User: A glutamate on a helix of this AAA domain-containing protein from Prevotella amnii puts a negative charge at one edge of a largely hydrophobic site. How does the starting nanobody meet it?

Target: MLLTYQNIDGLTRTGVYISAILAGTLVAERLQTEQTLGLDVTANPKGMAVLHYDTEQSEAQLQENLGKTLRRAGVESVPQFYHSLYLASLSRKDRLKIIRESMALFHHRHGGIHLVVIDGIADLIL

Starting nanobody: DVQLVESGGGLVQPGGSLRLSCAASESIFSINLLAWYRQGPGEQRELVAVIFRNGLIVYADSVKGRFTISRDNAKNMVYLLMSNLRPEDTAVYYCNRGKRKPWGQGTQVTVSS

Predicted structure:
């Protein structure tokens, strides 16, 4: 599944829903919808790759958001199948290359891809 | 801000090897990506290799199989091992957190017979 978004209105409401979706993908058994803001999120019992590419936020903001996601999922540490890549400081060409190569690598390593989130998709098309 | 200082450049014959070093002024453990770039005479600066905190490594096609990037978090060092060097690898090499200004002084690598 591919999820992309852009913060159009300057609010973080979309980011909270992204965190809820990510949280649901970090666990083997489906979270109750109250834990995921009413969303019915498909759990990840096979531990397939969950890839989060961010082209807009700072490294510090990514770390803070990851903490919120882990608390929502009720897990104490980042699963081995979850990969967050900060790409904001790279050129568009380099971002695309890294996304393609990392998707291939993590698909192979984790037996498939469960979710891809591209945060700031507009920065890929310039 | 983390300061990154490049060293280890020099003159080498084609087919030779050279190891570049990048010393960080503070811990690199939490830095998501670290990269080597290069700029040849009259050319734009280009990405050579990148290493992410999670261990992902990506190389430019022109250096894949010849160059190896690594990071030593305990020593706050990033390395670029260059093997089978060619004249077209001649450039100033820069270490960076991904095209972030200001760039360091770089280290000159010259491949010439």
């Amino acid at each position: 599944m591919l999820l992309t978004y852009q913060n159009i209105d300057g609010l973080t409401r979309t980011g909270v829903y992204i965190s809820a979706i990510l949280a649901g993908t970090l666990v083997a058994e489906r979270l109750q919808t109250e834990q995921t803001l009413g969303l019915d999120v498909t759990a990840n019992p096979k531990g397939m790759a969950v890839l989060h590419y961010d082209t807009e936020q700072s490294e510090a903001q990514l770390q803070e958001n990851l903490g919120k996601t882990l608390r929502r999922a009720g897990v104490e540490s980042v699963p081995q199948f979850y990969h967050s890549l900060y790409l904001a400081s790279l050129s568009r060409k380099d971002r695309l290359k890294i996304i393609r190569e990392s998707m291939a690598l993590f698909h192979h390593r984790h037996g498939g891809i469960h979710l891809v989130v591209i945060d700031g998709i507009a920065d890929l098309i310039l | 801000d983390v300061q990154l200082v490049e060293s280890g450049g020099g003159l080498v014959q084609p087919g030779g090897s050279l190891r570049l070093s990048c010393a960080a002024s503070e811990s690199i453990f939490s830095i998501n990506l670290l990269a080597w770039y290069r700029q040849g005479p009259g050319e734009q600066r280009e990405l050579v290799a990148v290493i992410f905190r999670n261990g992902l490594i990506v190389y430019a096609d022109s250096v894949k199989g010849r160059f190896t990037i690594s990071r030593d978090n305990a020593k706050n060092m990033v390395y670029l091992l260059m093997s089978n060097l060619r004249p077209e690898d001649t450039a100033v090499y820069y270490c960076n957190r991904g095209k972030r200004k200001p760039w360091g002084q770089g280290t000159q690598v010259t491949v010439s017979s």

Model: The structures are models, so every effect on binding is a prediction, not a measurement. Numbering runs sequentially along each chain, with no antibody scheme. That glutamate, the target's E59, pairs with the binder's R97 in CDR3 and meets N32 in CDR1. The binder's CDR2 covers the target's L85, L87 and I98, on a strand, a loop and a helix respectively.

User: Is a binder mutant with I to V at position 31, V to L at 58, Y to I at 59 and K to H at 99 deleterious to binding?

Model: Yes, it is predicted to be deleterious. The binder's V58 rests against the target's K97 and I98, whereas L58 keeps only I98. The binder's V50 also loses I98, though its L56 gains the target's F106. The other mutated residues only graze the target, and no single mutation can be blamed.

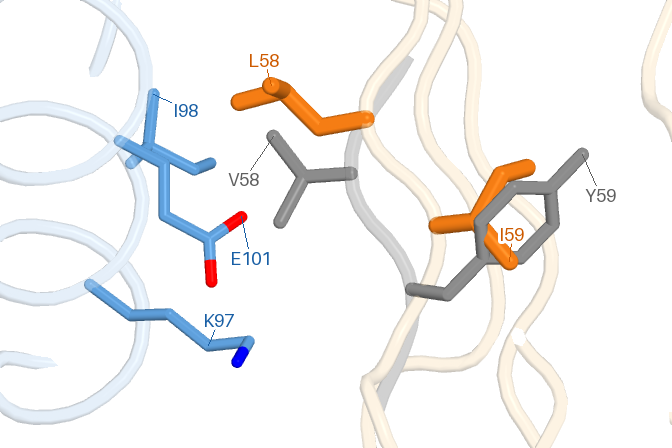
V to L at 58 and Y to I at 59 near the target's K97, I98 and E101, with old side chains gray, new ones orange and target residues blue. Here and below, any dashes link polar atoms that lie close in one sampled model; a bond that most other predictions lack is treated as absent in the text.

User: What happens to affinity when G to F is introduced at position 98, in CDR3?

Model: Predicted affinity falls sharply. The glycine brushes the target's S89 and L90, and with phenylalanine no reliable complex emerges. There may be no room for a ring here.

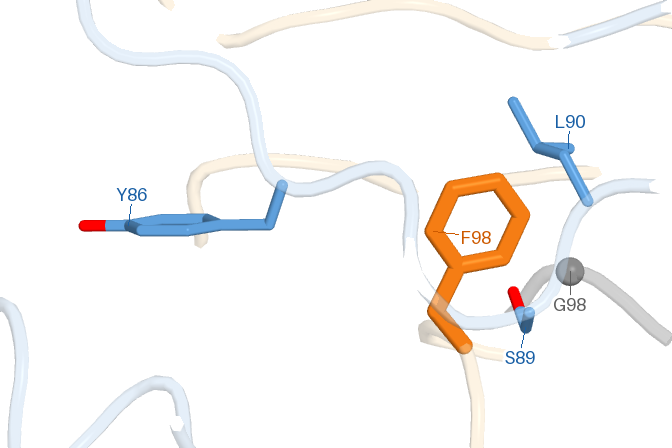
G to F at 98, with the target's Y86, S89 and L90.

User: Does L to V at position 33, in CDR1, leave binding intact?

Model: Yes, and it is predicted to improve it. Leucine leans on the target's L90, while valine lightly touches the target's E59, Y86, S89 and L90. These faint contacts don't explain the gain. This mutant becomes the running best.

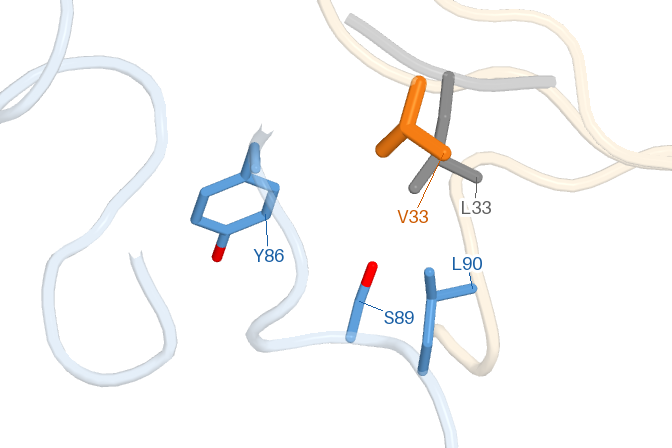
L to V at 33, with the target's Y86, S89 and L90.

User: Would F to L at position 52, in CDR2, bind less well than the running best?

Model: Yes, less well, by prediction. Phenylalanine nestles among the target's L85, L87 and I98. With leucine the binder adopts another pose, and this residue meets the target's E101 and L105 instead. The ring seems to hold the original placement.

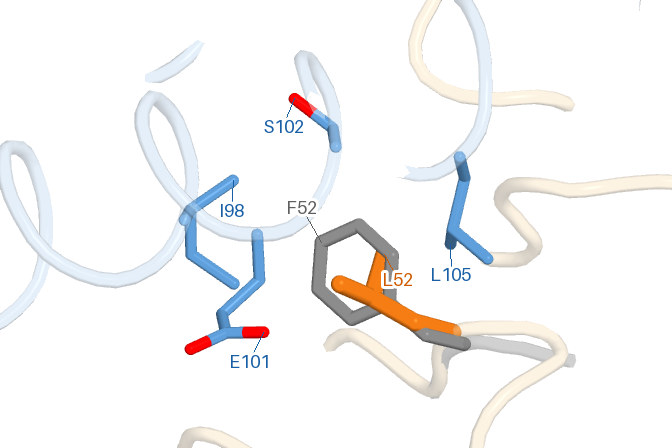
F to L at 52, the old binder overlaid on the new pose, with the target's I98, E101, S102 and L105.

User: Is N to L at position 54, also in CDR2, deleterious?

Model: Yes, severely so in the prediction. Asparagine hydrogen-bonds to the target's H83. Leucine is similar in size but cannot make that bond, which may be why the mutant finds no convincing pose.

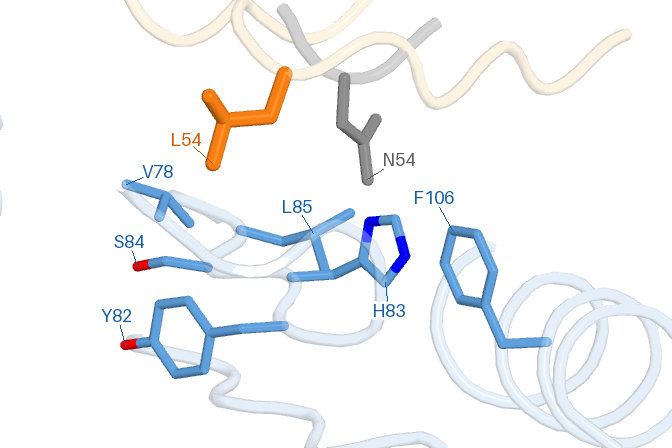
N to L at 54, with the target's H83, L85 and F106.

User: What happens to affinity with N to I at position 54, R to W at 97, G to P at 98 and R to Q at 100?

Model: Computed affinity drops steeply, and the binder cannot be placed reliably. In the running best, its R97 and R100 both form salt bridges with the target's E59, and R100 hydrogen-bonds to the target's Y86. This mutant removes both charges, the amide that bonds to the target's H83 and the flexible glycine, so the causes can't be separated.

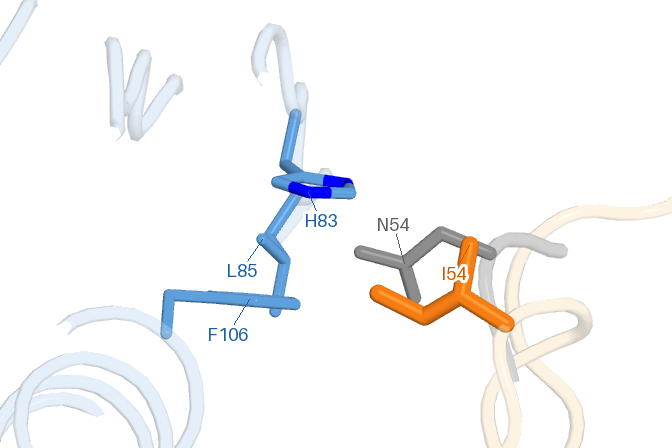
N to I at 54, with the target's H83, L85 and F106.

User: Does G to S at position 98 leave binding intact?

Model: No, it is predicted to impair it. Serine skims the target's Y86 and S89, where glycine skims S89 and L90. The binder's Y37 and K99 make new contacts with S89, but its R97 and K99 lose their backbone hydrogen bonds there, and its R100 loses the target's E59. Even a small side chain appears to disturb CDR3.

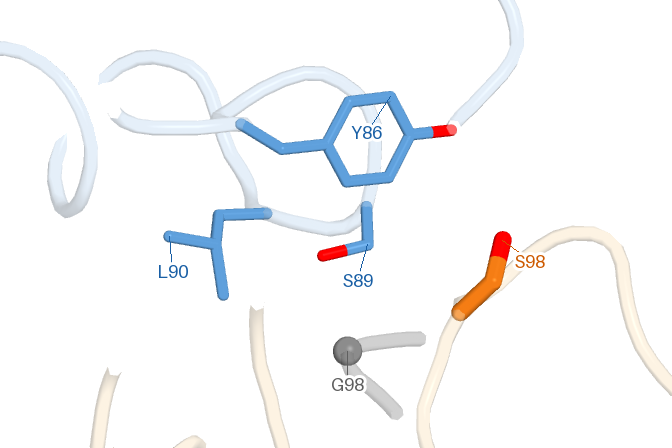
G to S at 98, with the target's Y86, S89 and L90.

User: Would F to N at position 52 bind less well than the running best?

Model: Yes, far less well in the models, with no dependable pose. A small polar amide is probably a poor substitute for a ring among the target's oily L85, L87 and I98.

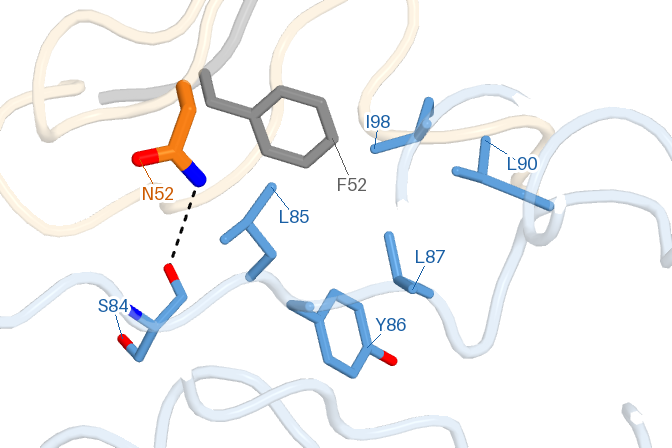
F to N at 52, with the target's L85, L87 and I98.

User: Is G to R at position 98 deleterious?

Model: Yes, a loss is predicted. Arginine only grazes the target's S89. The binder's K99 gains contact with that serine, but its R100 lets go of the target's E59 and Y86. Since serine also hurts, glycine's backbone freedom may matter as much as its size.

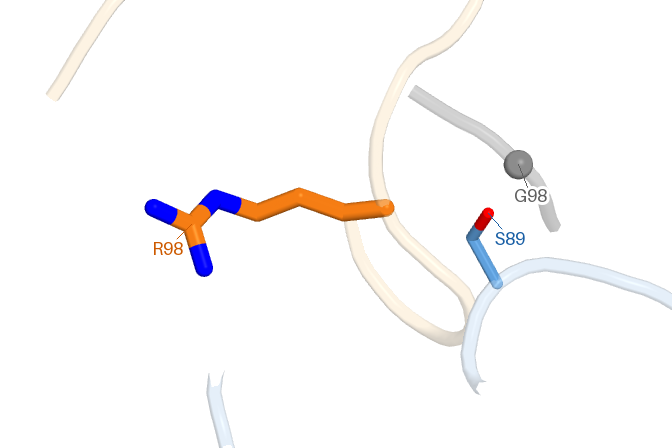
G to R at 98, the old binder overlaid on the new pose, with the target's S89.

User: What happens to affinity with Y to F at position 59, in CDR2?

Model: Predicted affinity holds steady. Either ring scarcely reaches the target's K97, so the hydroxyl seems dispensable. The binder's N32 picks up the target's L85, but the running best stays.

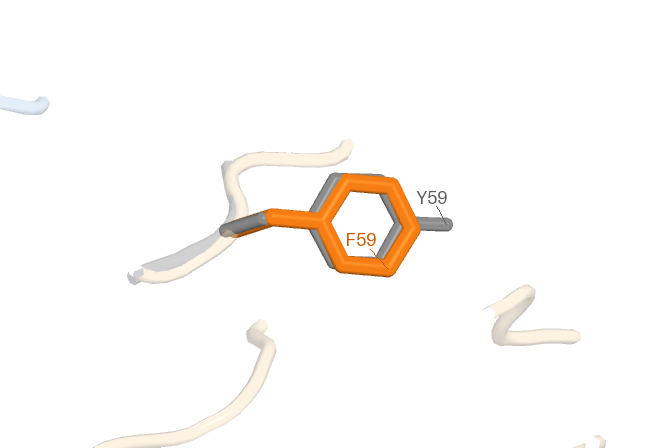
Y to F at 59, with no target residue close enough to be drawn.

User: Does K to S at position 99, in CDR3, leave binding intact?

Model: Yes, essentially untouched in the prediction. Both residues bond backbone to backbone with the target's S89, which likely explains why the side chain matters little. The running best keeps lysine.

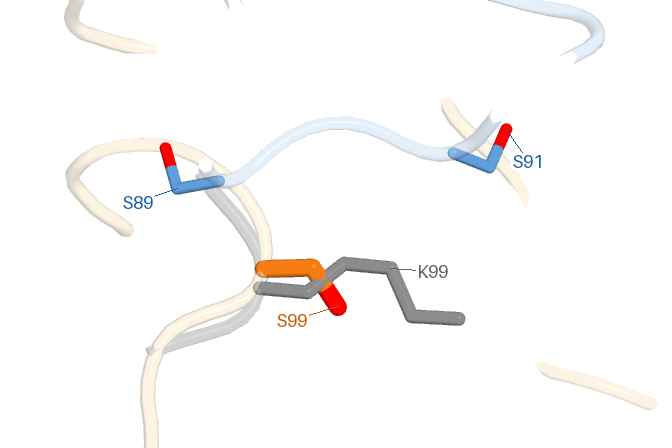
K to S at 99, with the target's S89 and S91.

User: Would F to I at position 52 bind less well than the running best?

Model: Yes, it is expected to bind much less well, and no credible complex forms. Isoleucine is hydrophobic, like leucine, yet neither replaces phenylalanine against the target's L85, L87 and I98. That patch appears to need the broad, flat ring.

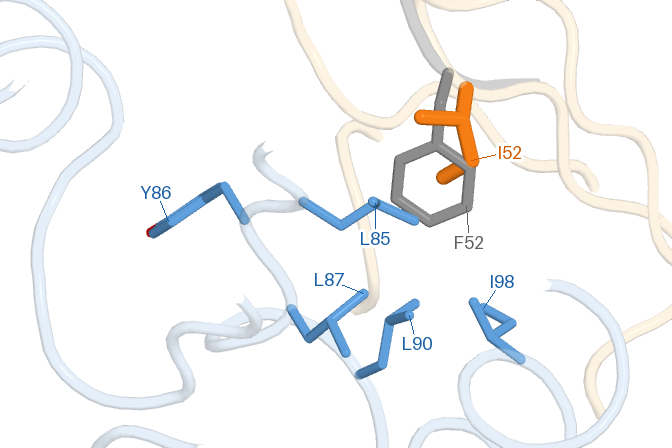
F to I at 52, with the target's L85, L87 and I98.

User: Is V to S at position 33 deleterious?

Model: Yes, strongly deleterious by prediction. Serine trades valine's light contacts for a hydrogen bond to the backbone of the target's Y86. Meanwhile the binder's R97 and K99 lose their backbone bonds to the target's S89, and its R100 loses the target's E59. Nonpolar bulk at 33 may help support CDR3.

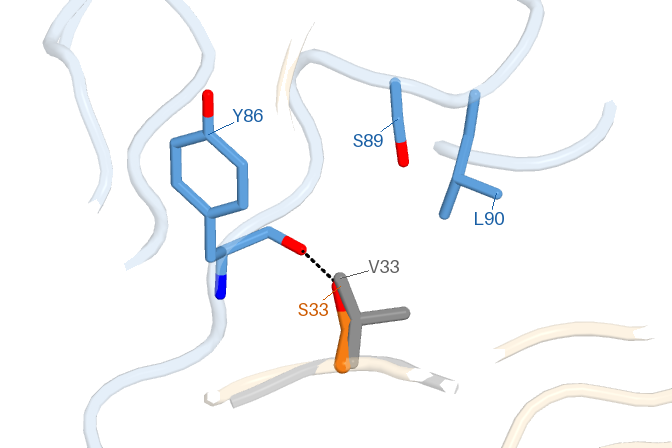
V to S at 33, with the target's Y86, S89 and L90.

User: What happens to affinity with V to P at positions 50 and 58, R to A at 97 and G to N at 98?

Model: Modelled affinity falls a long way, with no trustworthy pose. Both valines lie against the target's I98, and prolines could distort their strands. The binder also gives up its glycine and the salt bridge from its R97 to the target's E59. Any of these could contribute.

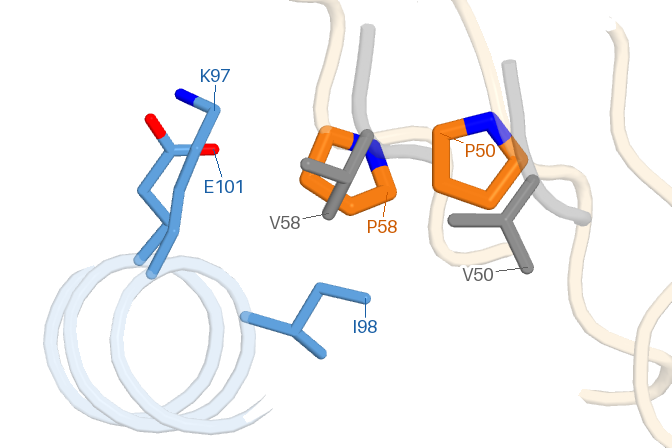
V to P at 50 and 58, with the target's K97, I98 and E101.

User: Does N to E at position 32, in CDR1, leave binding intact?

Model: Yes, and predicted binding improves. Asparagine hydrogen-bonds to the backbone of the target's S84 and Y86. Glutamate gives up those bonds but keeps the backbone bond to the target's E59 and the packing against E59 and Y86. It also reaches the target's L62 and hydrogen-bonds to Q63, as the binder's S30 backbone now does too. The longer reach along this helix plausibly outweighs placing an acid near E59. This becomes the running best.

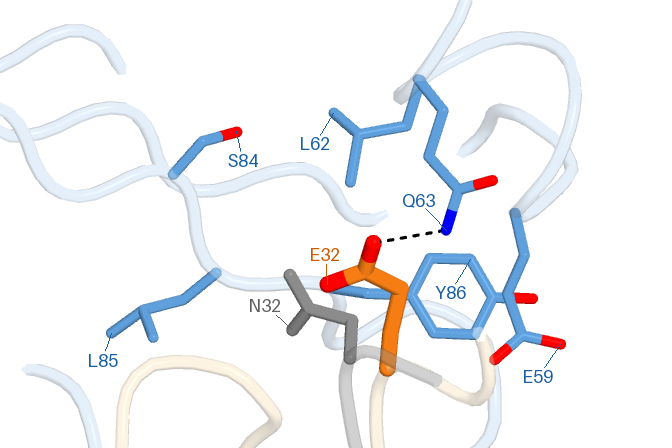
N to E at 32, with the target's E59, L62, Q63 and Y86.

User: Would L to F at position 56, in CDR2, bind less well than the running best?

Model: No, about as well, by prediction. Leucine touches the target's L85, S102 and F106. Phenylalanine adds E101 and L105, and the binder's V33 settles against the target's L90. The wider contact brings no clear gain, so leucine stays.

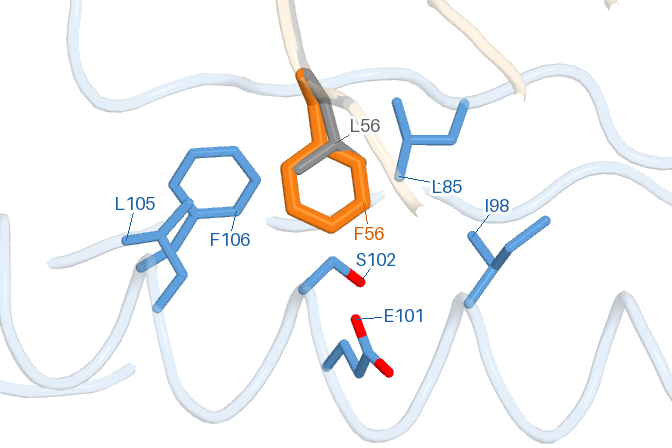
L to F at 56, with the target's L85, E101, S102, L105 and F106.

User: Is combining F to L at position 52, N to D at 54, Y to W at 59 and R to S at 97 deleterious?

Model: Yes, the predicted loss is large, and the pose is uncertain. The mutant removes the ring on the target's hydrophobic patch, alters the partner of the target's H83 and drops a salt bridge to its E59. Leucine at 52 hurts alone, but the others' shares are unknown.

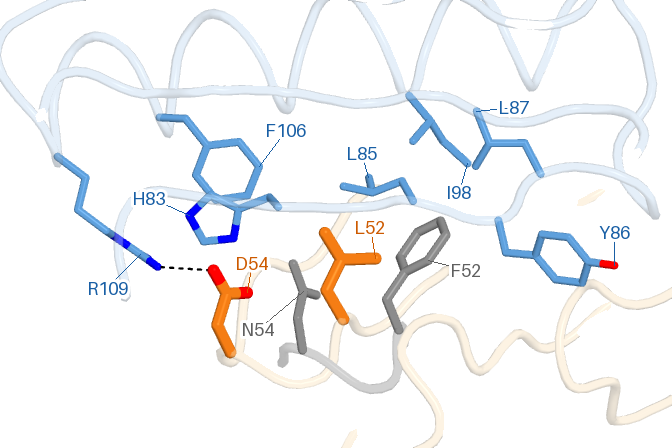
F to L at 52 and N to D at 54, with the target's H83, L85, L87 and I98.

User: What happens to affinity with I to V at position 31, E to K at 32, G to L at 98 and R to S at 100?

Model: Expected affinity plunges, and no pose is reliable. The binder loses the glutamate that bonds to the target's Q63, the arginine that engages the target's E59 and Y86, and the CDR3 glycine. The charge reversal at 32 cannot be judged separately.

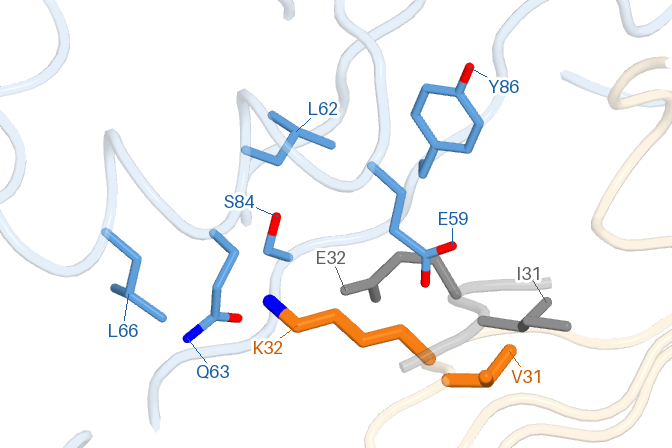
E to K at 32 and I to V at 31, with the target's E59, L62, Q63 and Y86.

User: Do I to F at position 31, V to K at 33, L to F at 56 and K to Y at 99 together leave binding intact?

Model: Yes, and they are predicted to improve it, so all are carried forward. Where valine rests on the target's Y86, the binder's K33 hydrogen-bonds to the backbone of Y86 and A88 and lies against L90. Unlike serine, lysine offers a long nonpolar stem as well as a polar tip. The binder's F56 spreads across the target's helix, its F31 still just grazes the target's E59, and its Y99 keeps the backbone bond to the target's S89.

In exchange, the binder's V50 loses the target's I98, its R97 the bond to S89, and its R100 the salt bridge to E59. Phenylalanine at 56 is neutral alone, and the gain belongs to the set.

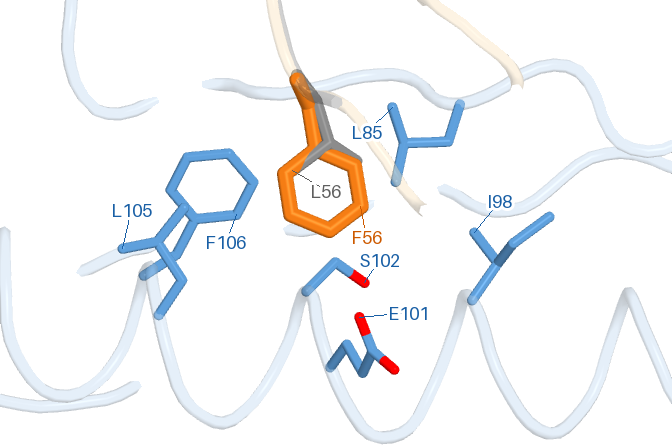
L to F at 56, with the target's L85, E101, S102, L105 and F106.

User: Which design is best overall?

Model: That last mutant, which has a confidently modelled interface and is predicted to bind far better than the start. It carries the new residues F31, E32, K33, F56 and Y99.

Final nanobody: DVQLVESGGGLVQPGGSLRLSCAASESIFSFEKLAWYRQGPGEQRELVAVIFRNGFIVYADSVKGRFTISRDNAKNMVYLLMSNLRPEDTAVYYCNRGYRKPWGQGTQVTVSS

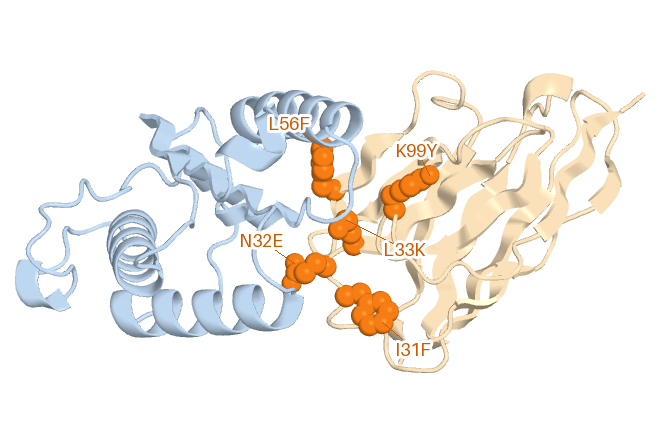
The final complex, with the target pale blue, the binder pale orange and side chains that differ from the start as orange spheres.

User: What does this target want from a binder?

Model: The predictions favor phenylalanine at binder position 52 against the target's L85, L87 and I98, asparagine at 54 for the target's H83, and glutamate at 32 reaching the target's L62 and Q63. Position 33 does well with valine or, alongside other mutations, lysine. Glycine is preferred at 98, beside an R97 that pairs with the target's E59, although that arginine is never mutated alone.

There is latitude elsewhere in the binder: leucine or phenylalanine at 56, tyrosine or phenylalanine at 59, and varied side chains at 99, which bonds through its backbone. The predictions argue against losing the ring at 52, putting leucine at 54 or serine at 33, and adding a side chain at 98.